The target is a VRR-NUC domain-containing protein, or possibly one domain of it. Its binding site centres on strands bearing arginines and hydrophobic side chains, with neighbouring loops and a helix near the N-terminus.

Target sequence: MTAEAKIQNDIRVAVSQHGCTIIRTNSGRVKTTDGRIFIAGPPPGWPDLTGFRHRDGKLILIEVKTPTGRLRHDQEQFKAFIESKPVLYGVARSVEDALKIIEGD

Starting nanobody: QVQLQESGGGLVQAGGSLRLSCAASGRTISDYVVAWFRQTPGKEREFVAAIDMNGFNTLYADSVKGRLTISRGNAKNTVSLQMNVLKPDDTAVYYCAAVDTDDSTEFQYWGQGTQVTVSS

Residues are numbered sequentially along each chain, not by an antibody scheme. All structures are computed, and each change in binding is a model's prediction about the interface, not a measurement. Mutations are made in the nanobody, always on the baseline, the best design so far.

## Variant 1: positions 59 and 102

With isoleucine in place of Leu59 and alanine in place of Asp102, predicted binding is about unchanged. Leu59, in CDR2, lies against the target's Arg36 and Phe38, while Asp102, in CDR3, forms a salt bridge with its Arg24. The variant cannot be placed reliably, so its contacts are unknown. The starting design remains the baseline.

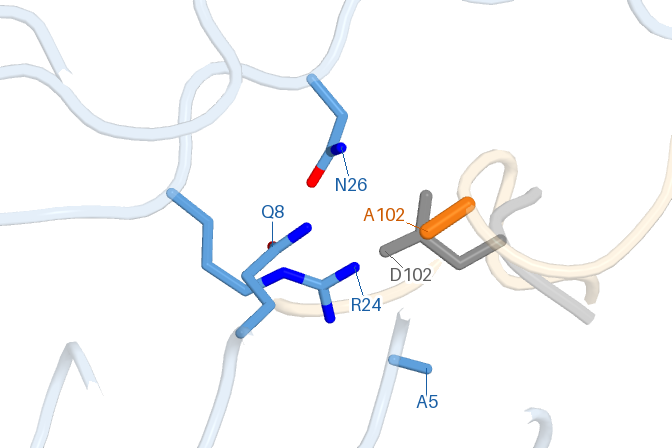
Alanine (orange) in place of Asp102 (gray), with target Ala5, Gln8, Arg24 and Asn26 (blue). Here and below, any dashes link polar atoms that lie close in one sampled model; only those that persist from model to model count as bonds in the text.

## Variant 2: positions 102 and 107

Alanine in place of Asp102 and tryptophan in place of Phe107 give a better predicted binder. Ala102 gives up the salt bridge and only grazes the target. Trp107 keeps phenylalanine's contact with target Val30 and adds a hydrogen bond to the Lys31 backbone. Tryptophan's ring NH makes such a bond possible and may explain the gain, though the mutation is not tested alone. Both mutations enter the baseline.

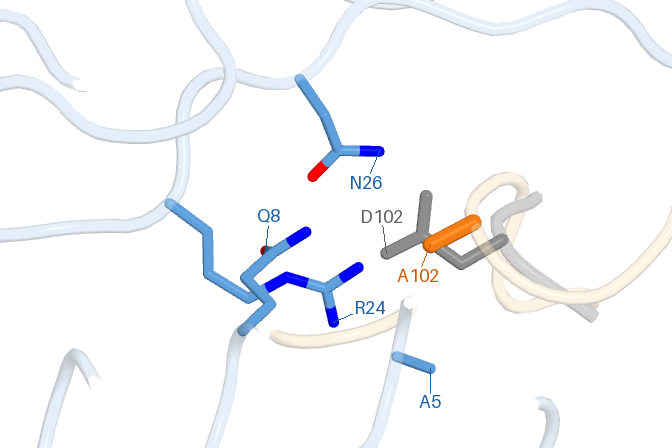
Alanine in place of Asp102, with target Ala5, Gln8, Arg24 and Asn26.

## Variant 3: positions 33 and 99

Tyrosine in place of Val33, with serine in place of Val99, makes a far poorer predicted binder. These valines, in CDR1 and CDR3, cover the target's Phe38 and Val30 respectively. No dependable pose emerges, but tyrosine may crowd one hydrophobic contact while serine weakens the other.

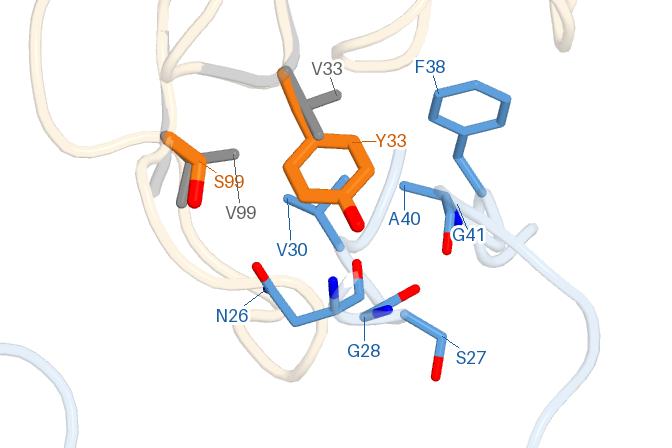
Tyrosine in place of Val33 and serine in place of Val99, overlaid on the earlier pose, with target Val30 and Phe38.

## Variant 4: positions 100 and 103

The variant with leucine in place of Asp100 and glutamate in place of Asp103 is a much poorer predicted binder. In the baseline, these CDR3 aspartates form a salt bridge with target Arg24 and hydrogen bonds with target Thr2, respectively. The new pose is uncertain, but leucine cannot pair with arginine, a plausible cost.

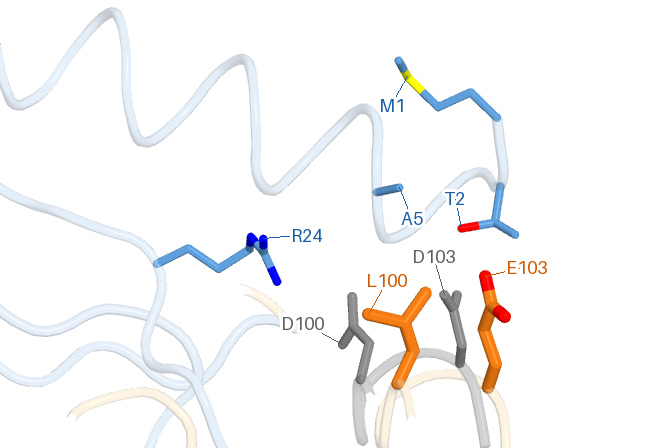
Leucine in place of Asp100 and glutamate in place of Asp103, with target Met1, Thr2, Ala5 and Arg24.

## Variant 5: position 101

Isoleucine in place of Thr101 yields a better predicted binder. Threonine rests on target Gly28, whereas isoleucine also reaches Ser27 and Ala40. The larger nonpolar side chain probably covers this patch more fully, outweighing the loss of the binder's Asp31 salt bridge to Arg12 and an Asp103 hydrogen bond to Thr2. This becomes the baseline.

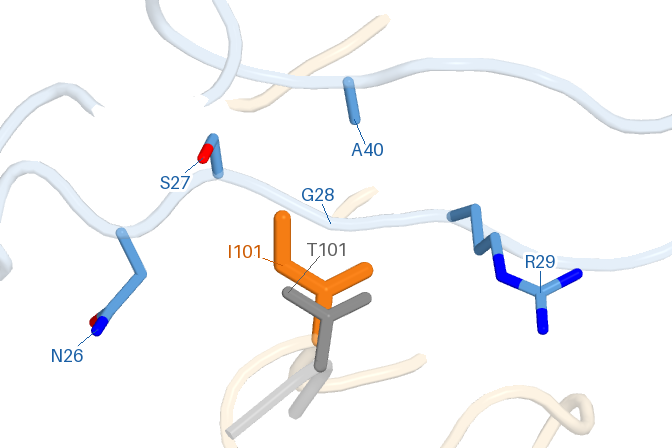
Isoleucine in place of Thr101, with target Ser27, Gly28 and Ala40.

## Variant 6: positions 102 and 105

A poorer predicted binder results from glutamate in place of Ala102 and aspartate in place of Thr105. Glu102 gains a hydrogen bond to target Asn26 but sits near the target's Asp48, suggesting charge repulsion. Asp105 retains threonine's backbone hydrogen bond with target Lys31, while the binder's Ile101 loses touch with Ala40.

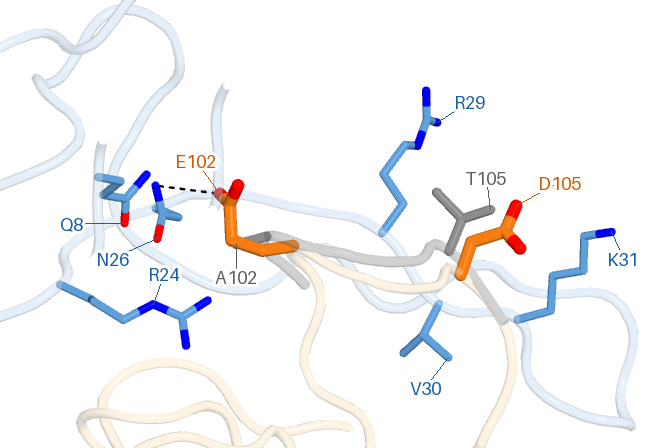
Glutamate in place of Ala102 and aspartate in place of Thr105, with target Arg24, Asn26 and Lys31.

## Variant 7: positions 52 and 101

With isoleucine in place of Asp52 and proline in place of Ile101, the nanobody is a far poorer predicted binder. Asp52, in CDR2, touches target Phe38 and Ala40 and hydrogen-bonds to the Gly41 backbone. Isoleucine's side chain cannot make that bond, and proline may distort CDR3, although there is no reliable pose to check.

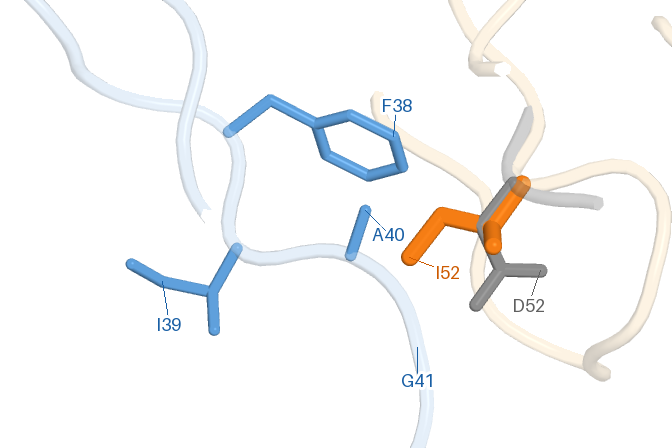
Isoleucine in place of Asp52, overlaid on the earlier pose, with target Phe38, Ala40 and Gly41.

## Variant 8: position 103

Glutamate in place of Asp103 makes an about equally good predicted binder. The longer side chain settles against target Thr2 and Ala5, which aspartate only brushes, but the baseline keeps aspartate. This tolerance points to Leu100 as the likelier problem in variant 4.

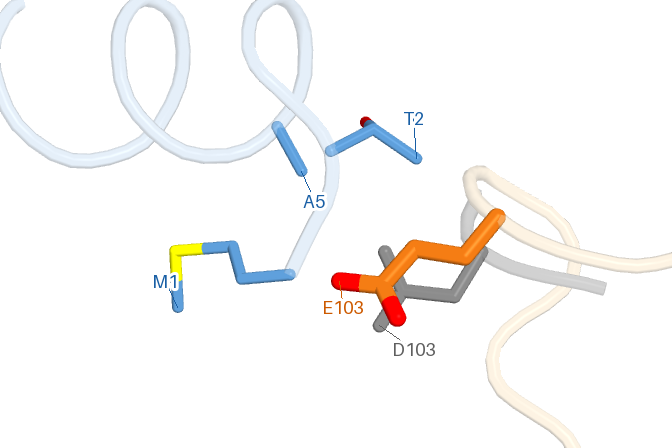
Glutamate in place of Asp103, with target Met1, Thr2 and Ala5.

## Variant 9: position 31

Serine in place of Asp31 produces a much poorer predicted binder. In this baseline, the CDR1 aspartate forms a salt bridge with target Arg24. The variant's pose is unresolved, but serine is shorter and neutral, so the missing charge is a likely cause.

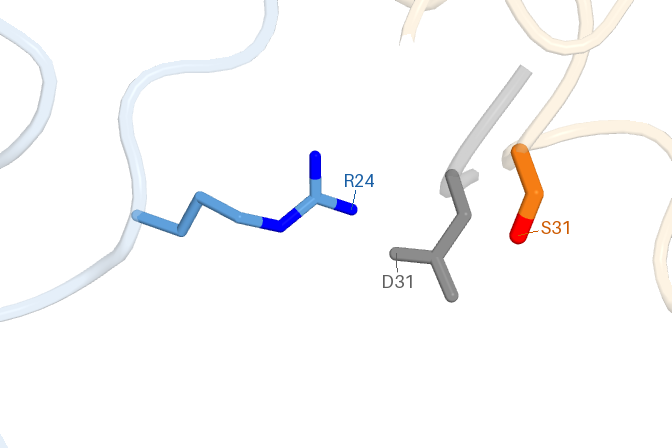
Serine in place of Asp31, with target Arg24.

## Variant 10: positions 50 and 52

Combining leucine in place of Ala50 with asparagine in place of Asp52 gives a far poorer predicted binder. Both original CDR2 residues contact target Phe38. Leucine adds bulk, and asparagine removes a charge while keeping a similar shape. With no trustworthy pose, either could be responsible.

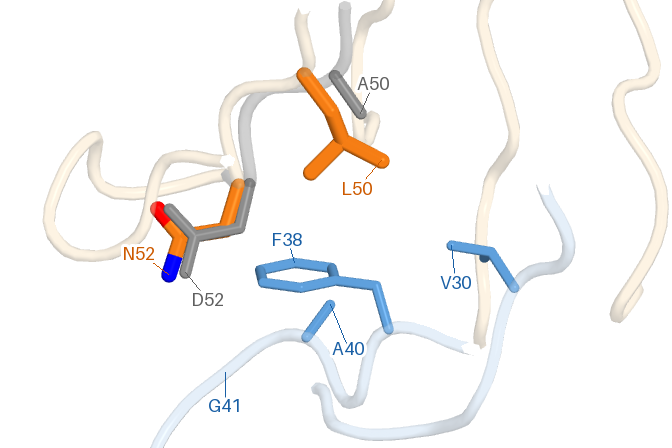
Leucine in place of Ala50 and asparagine in place of Asp52, with target Phe38, Ala40 and Gly41.

## Variant 11: positions 100 and 101

Threonine in place of Asp100 and alanine in place of Ile101 leave a much poorer predicted binder. The model finds no convincing pose. Threonine cannot replace the salt bridge to target Arg24, and alanine offers less surface to Ser27, Gly28 and Ala40, so both may contribute.

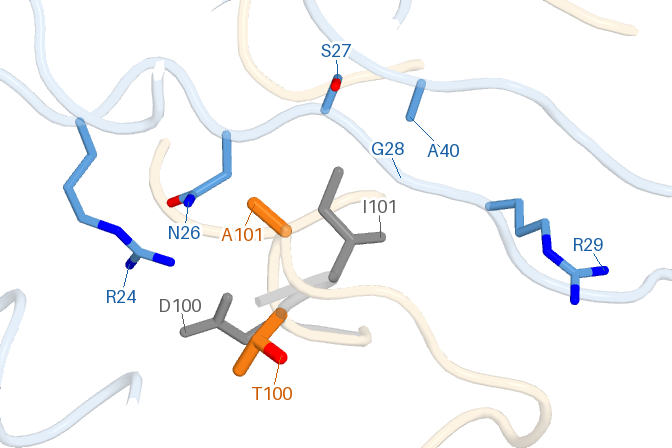
Threonine in place of Asp100 and alanine in place of Ile101, overlaid on the earlier pose, with target Arg24, Ser27, Gly28 and Ala40.

## Variant 12: positions 31 and 50

The nanobody is a far poorer predicted binder with phenylalanine in place of Asp31 and valine in place of Ala50. Phenylalanine removes a charged partner of target Arg24, and valine adds a branch where alanine meets Phe38. The pose is uncertain, and the two effects cannot be separated.

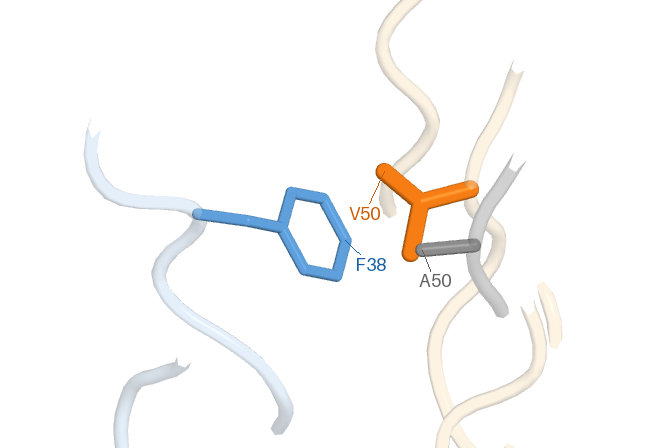
Valine in place of Ala50, with target Phe38.

## Variant 13: positions 52 and 101

Phenylalanine in place of Asp52, together with threonine in place of Ile101, makes a much poorer predicted binder, with no reliable pose. The ring cannot reproduce aspartate's hydrogen bond to target Gly41, and threonine undoes the favourable mutation of variant 5.

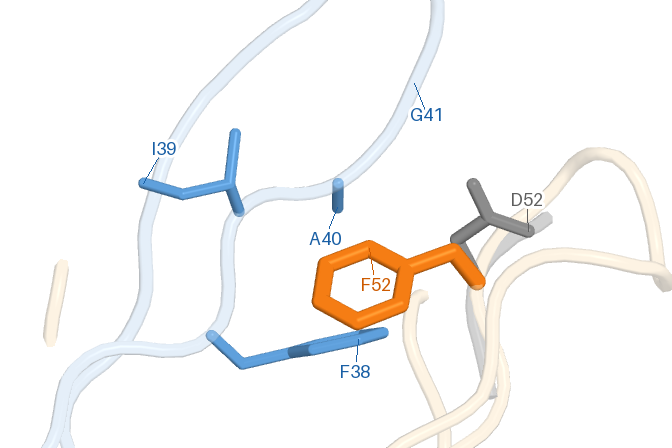
Phenylalanine in place of Asp52, overlaid on the earlier pose, with target Phe38, Ala40 and Gly41.

## Variant 14: positions 53 and 105

With glutamate in place of Met53 and aspartate in place of Thr105, the variant is a better predicted binder. Methionine, in CDR2, hardly contacts the target, whereas Glu53 forms a salt bridge with Arg24. The binder's Asp31 shifts its salt bridge to Arg12 while hydrogen-bonding to the Arg24 backbone. Asp105 loses the backbone bond to target Lys31 and makes little contact, so Glu53 is the likelier contributor. Both are carried forward.

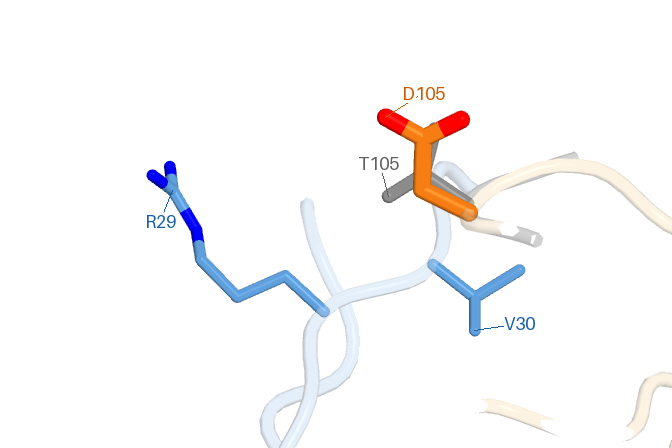
Aspartate in place of Thr105, with target Arg29 and Val30.

## Variant 15: position 59

Phenylalanine in place of Leu59 gives a far poorer predicted binder. Leucine sits against target Phe38, but the new ring meets Val30, Lys31 and Thr32 in a different binding pose. The original arrangement probably cannot accommodate it.

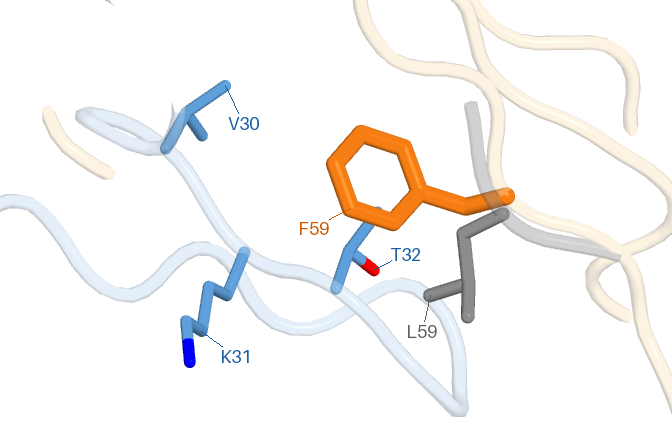
Phenylalanine in place of Leu59, with the old binder overlaid on the new pose, beside target Val30, Lys31 and Thr32.

## Variant 16: position 50

A much poorer predicted binder comes from threonine in place of Ala50. Its pose is undetermined, but this mutation stands alone. Together with the leucine and valine variants, it suggests that there is little room beyond a methyl group beside target Phe38.

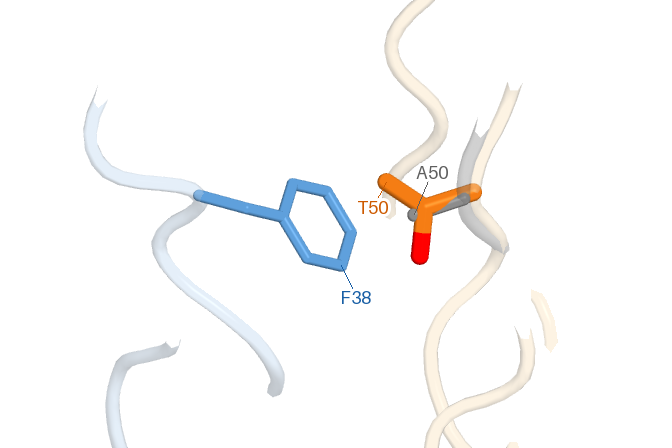
Threonine in place of Ala50, with target Phe38.

## Variant 17: positions 101 and 107

Restoring threonine in place of Ile101 and phenylalanine in place of Trp107 yields a far poorer predicted binder. In the baseline, Ile101 covers target Asn26, Ser27 and Gly28, and Trp107 contacts Val30 and the Lys31 backbone. No clear pose is found, but reduced packing and a lost hydrogen bond could both matter.

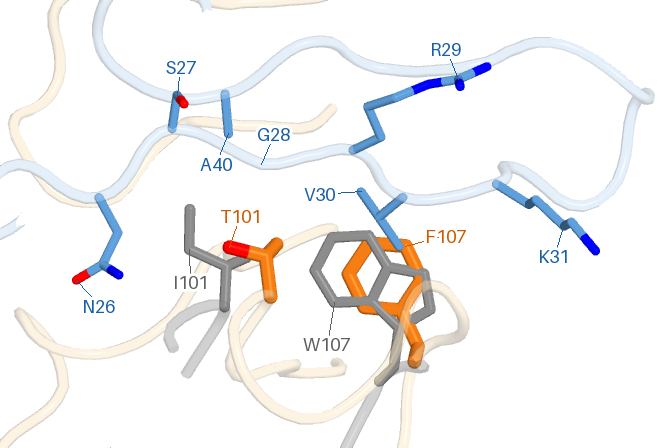
Threonine in place of Ile101 and phenylalanine in place of Trp107, with target Asn26, Ser27, Gly28, Val30 and Lys31.

## The design and its target

The best design is variant 14, carrying Glu53, Ile101, Ala102, Asp105 and Trp107. It is a far better predicted binder than the start, and its modelled interface is moderately confident.

Final sequence: QVQLQESGGGLVQAGGSLRLSCAASGRTISDYVVAWFRQTPGKEREFVAAIDENGFNTLYADSVKGRLTISRGNAKNTVSLQMNVLKPDDTAVYYCAAVDIADSDEWQYWGQGTQVTVSS

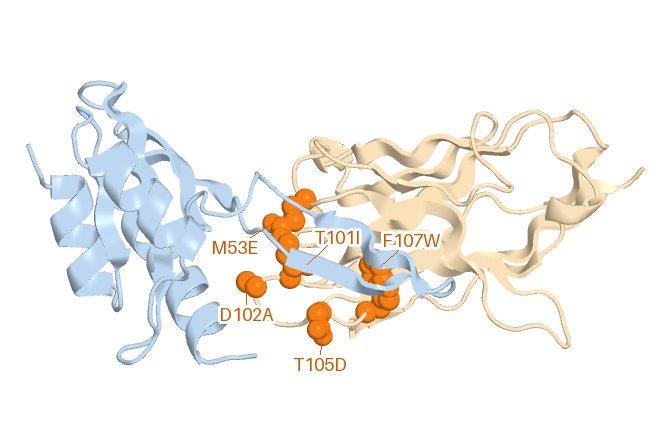
The final complex, with the target pale blue, the binder pale orange and side chains that differ from the start as orange spheres.

The predictions favor acidic side chains at binder positions 31, 53 and 100, facing the target's Arg12 and Arg24. They also favor nonpolar cover along the neighbouring stretch: Ile101 over target Asn26 to Gly28, and Val99 and Trp107 on target Val30, with tryptophan also hydrogen-bonding to the Lys31 backbone.

Around target Phe38, the preferred fit is compact, using the binder's Val33, Ala50 and Leu59, plus Asp52 bonding to the Gly41 backbone. Evidence for Val33, Asp52, Val99, Asp100 and Trp107 comes only from paired mutations. Position 103 accepts either acid. The changes to avoid are extra bulk beside Phe38, loss of the acid at 31 or 100, and probably glutamate at 102, near the target's Asp48.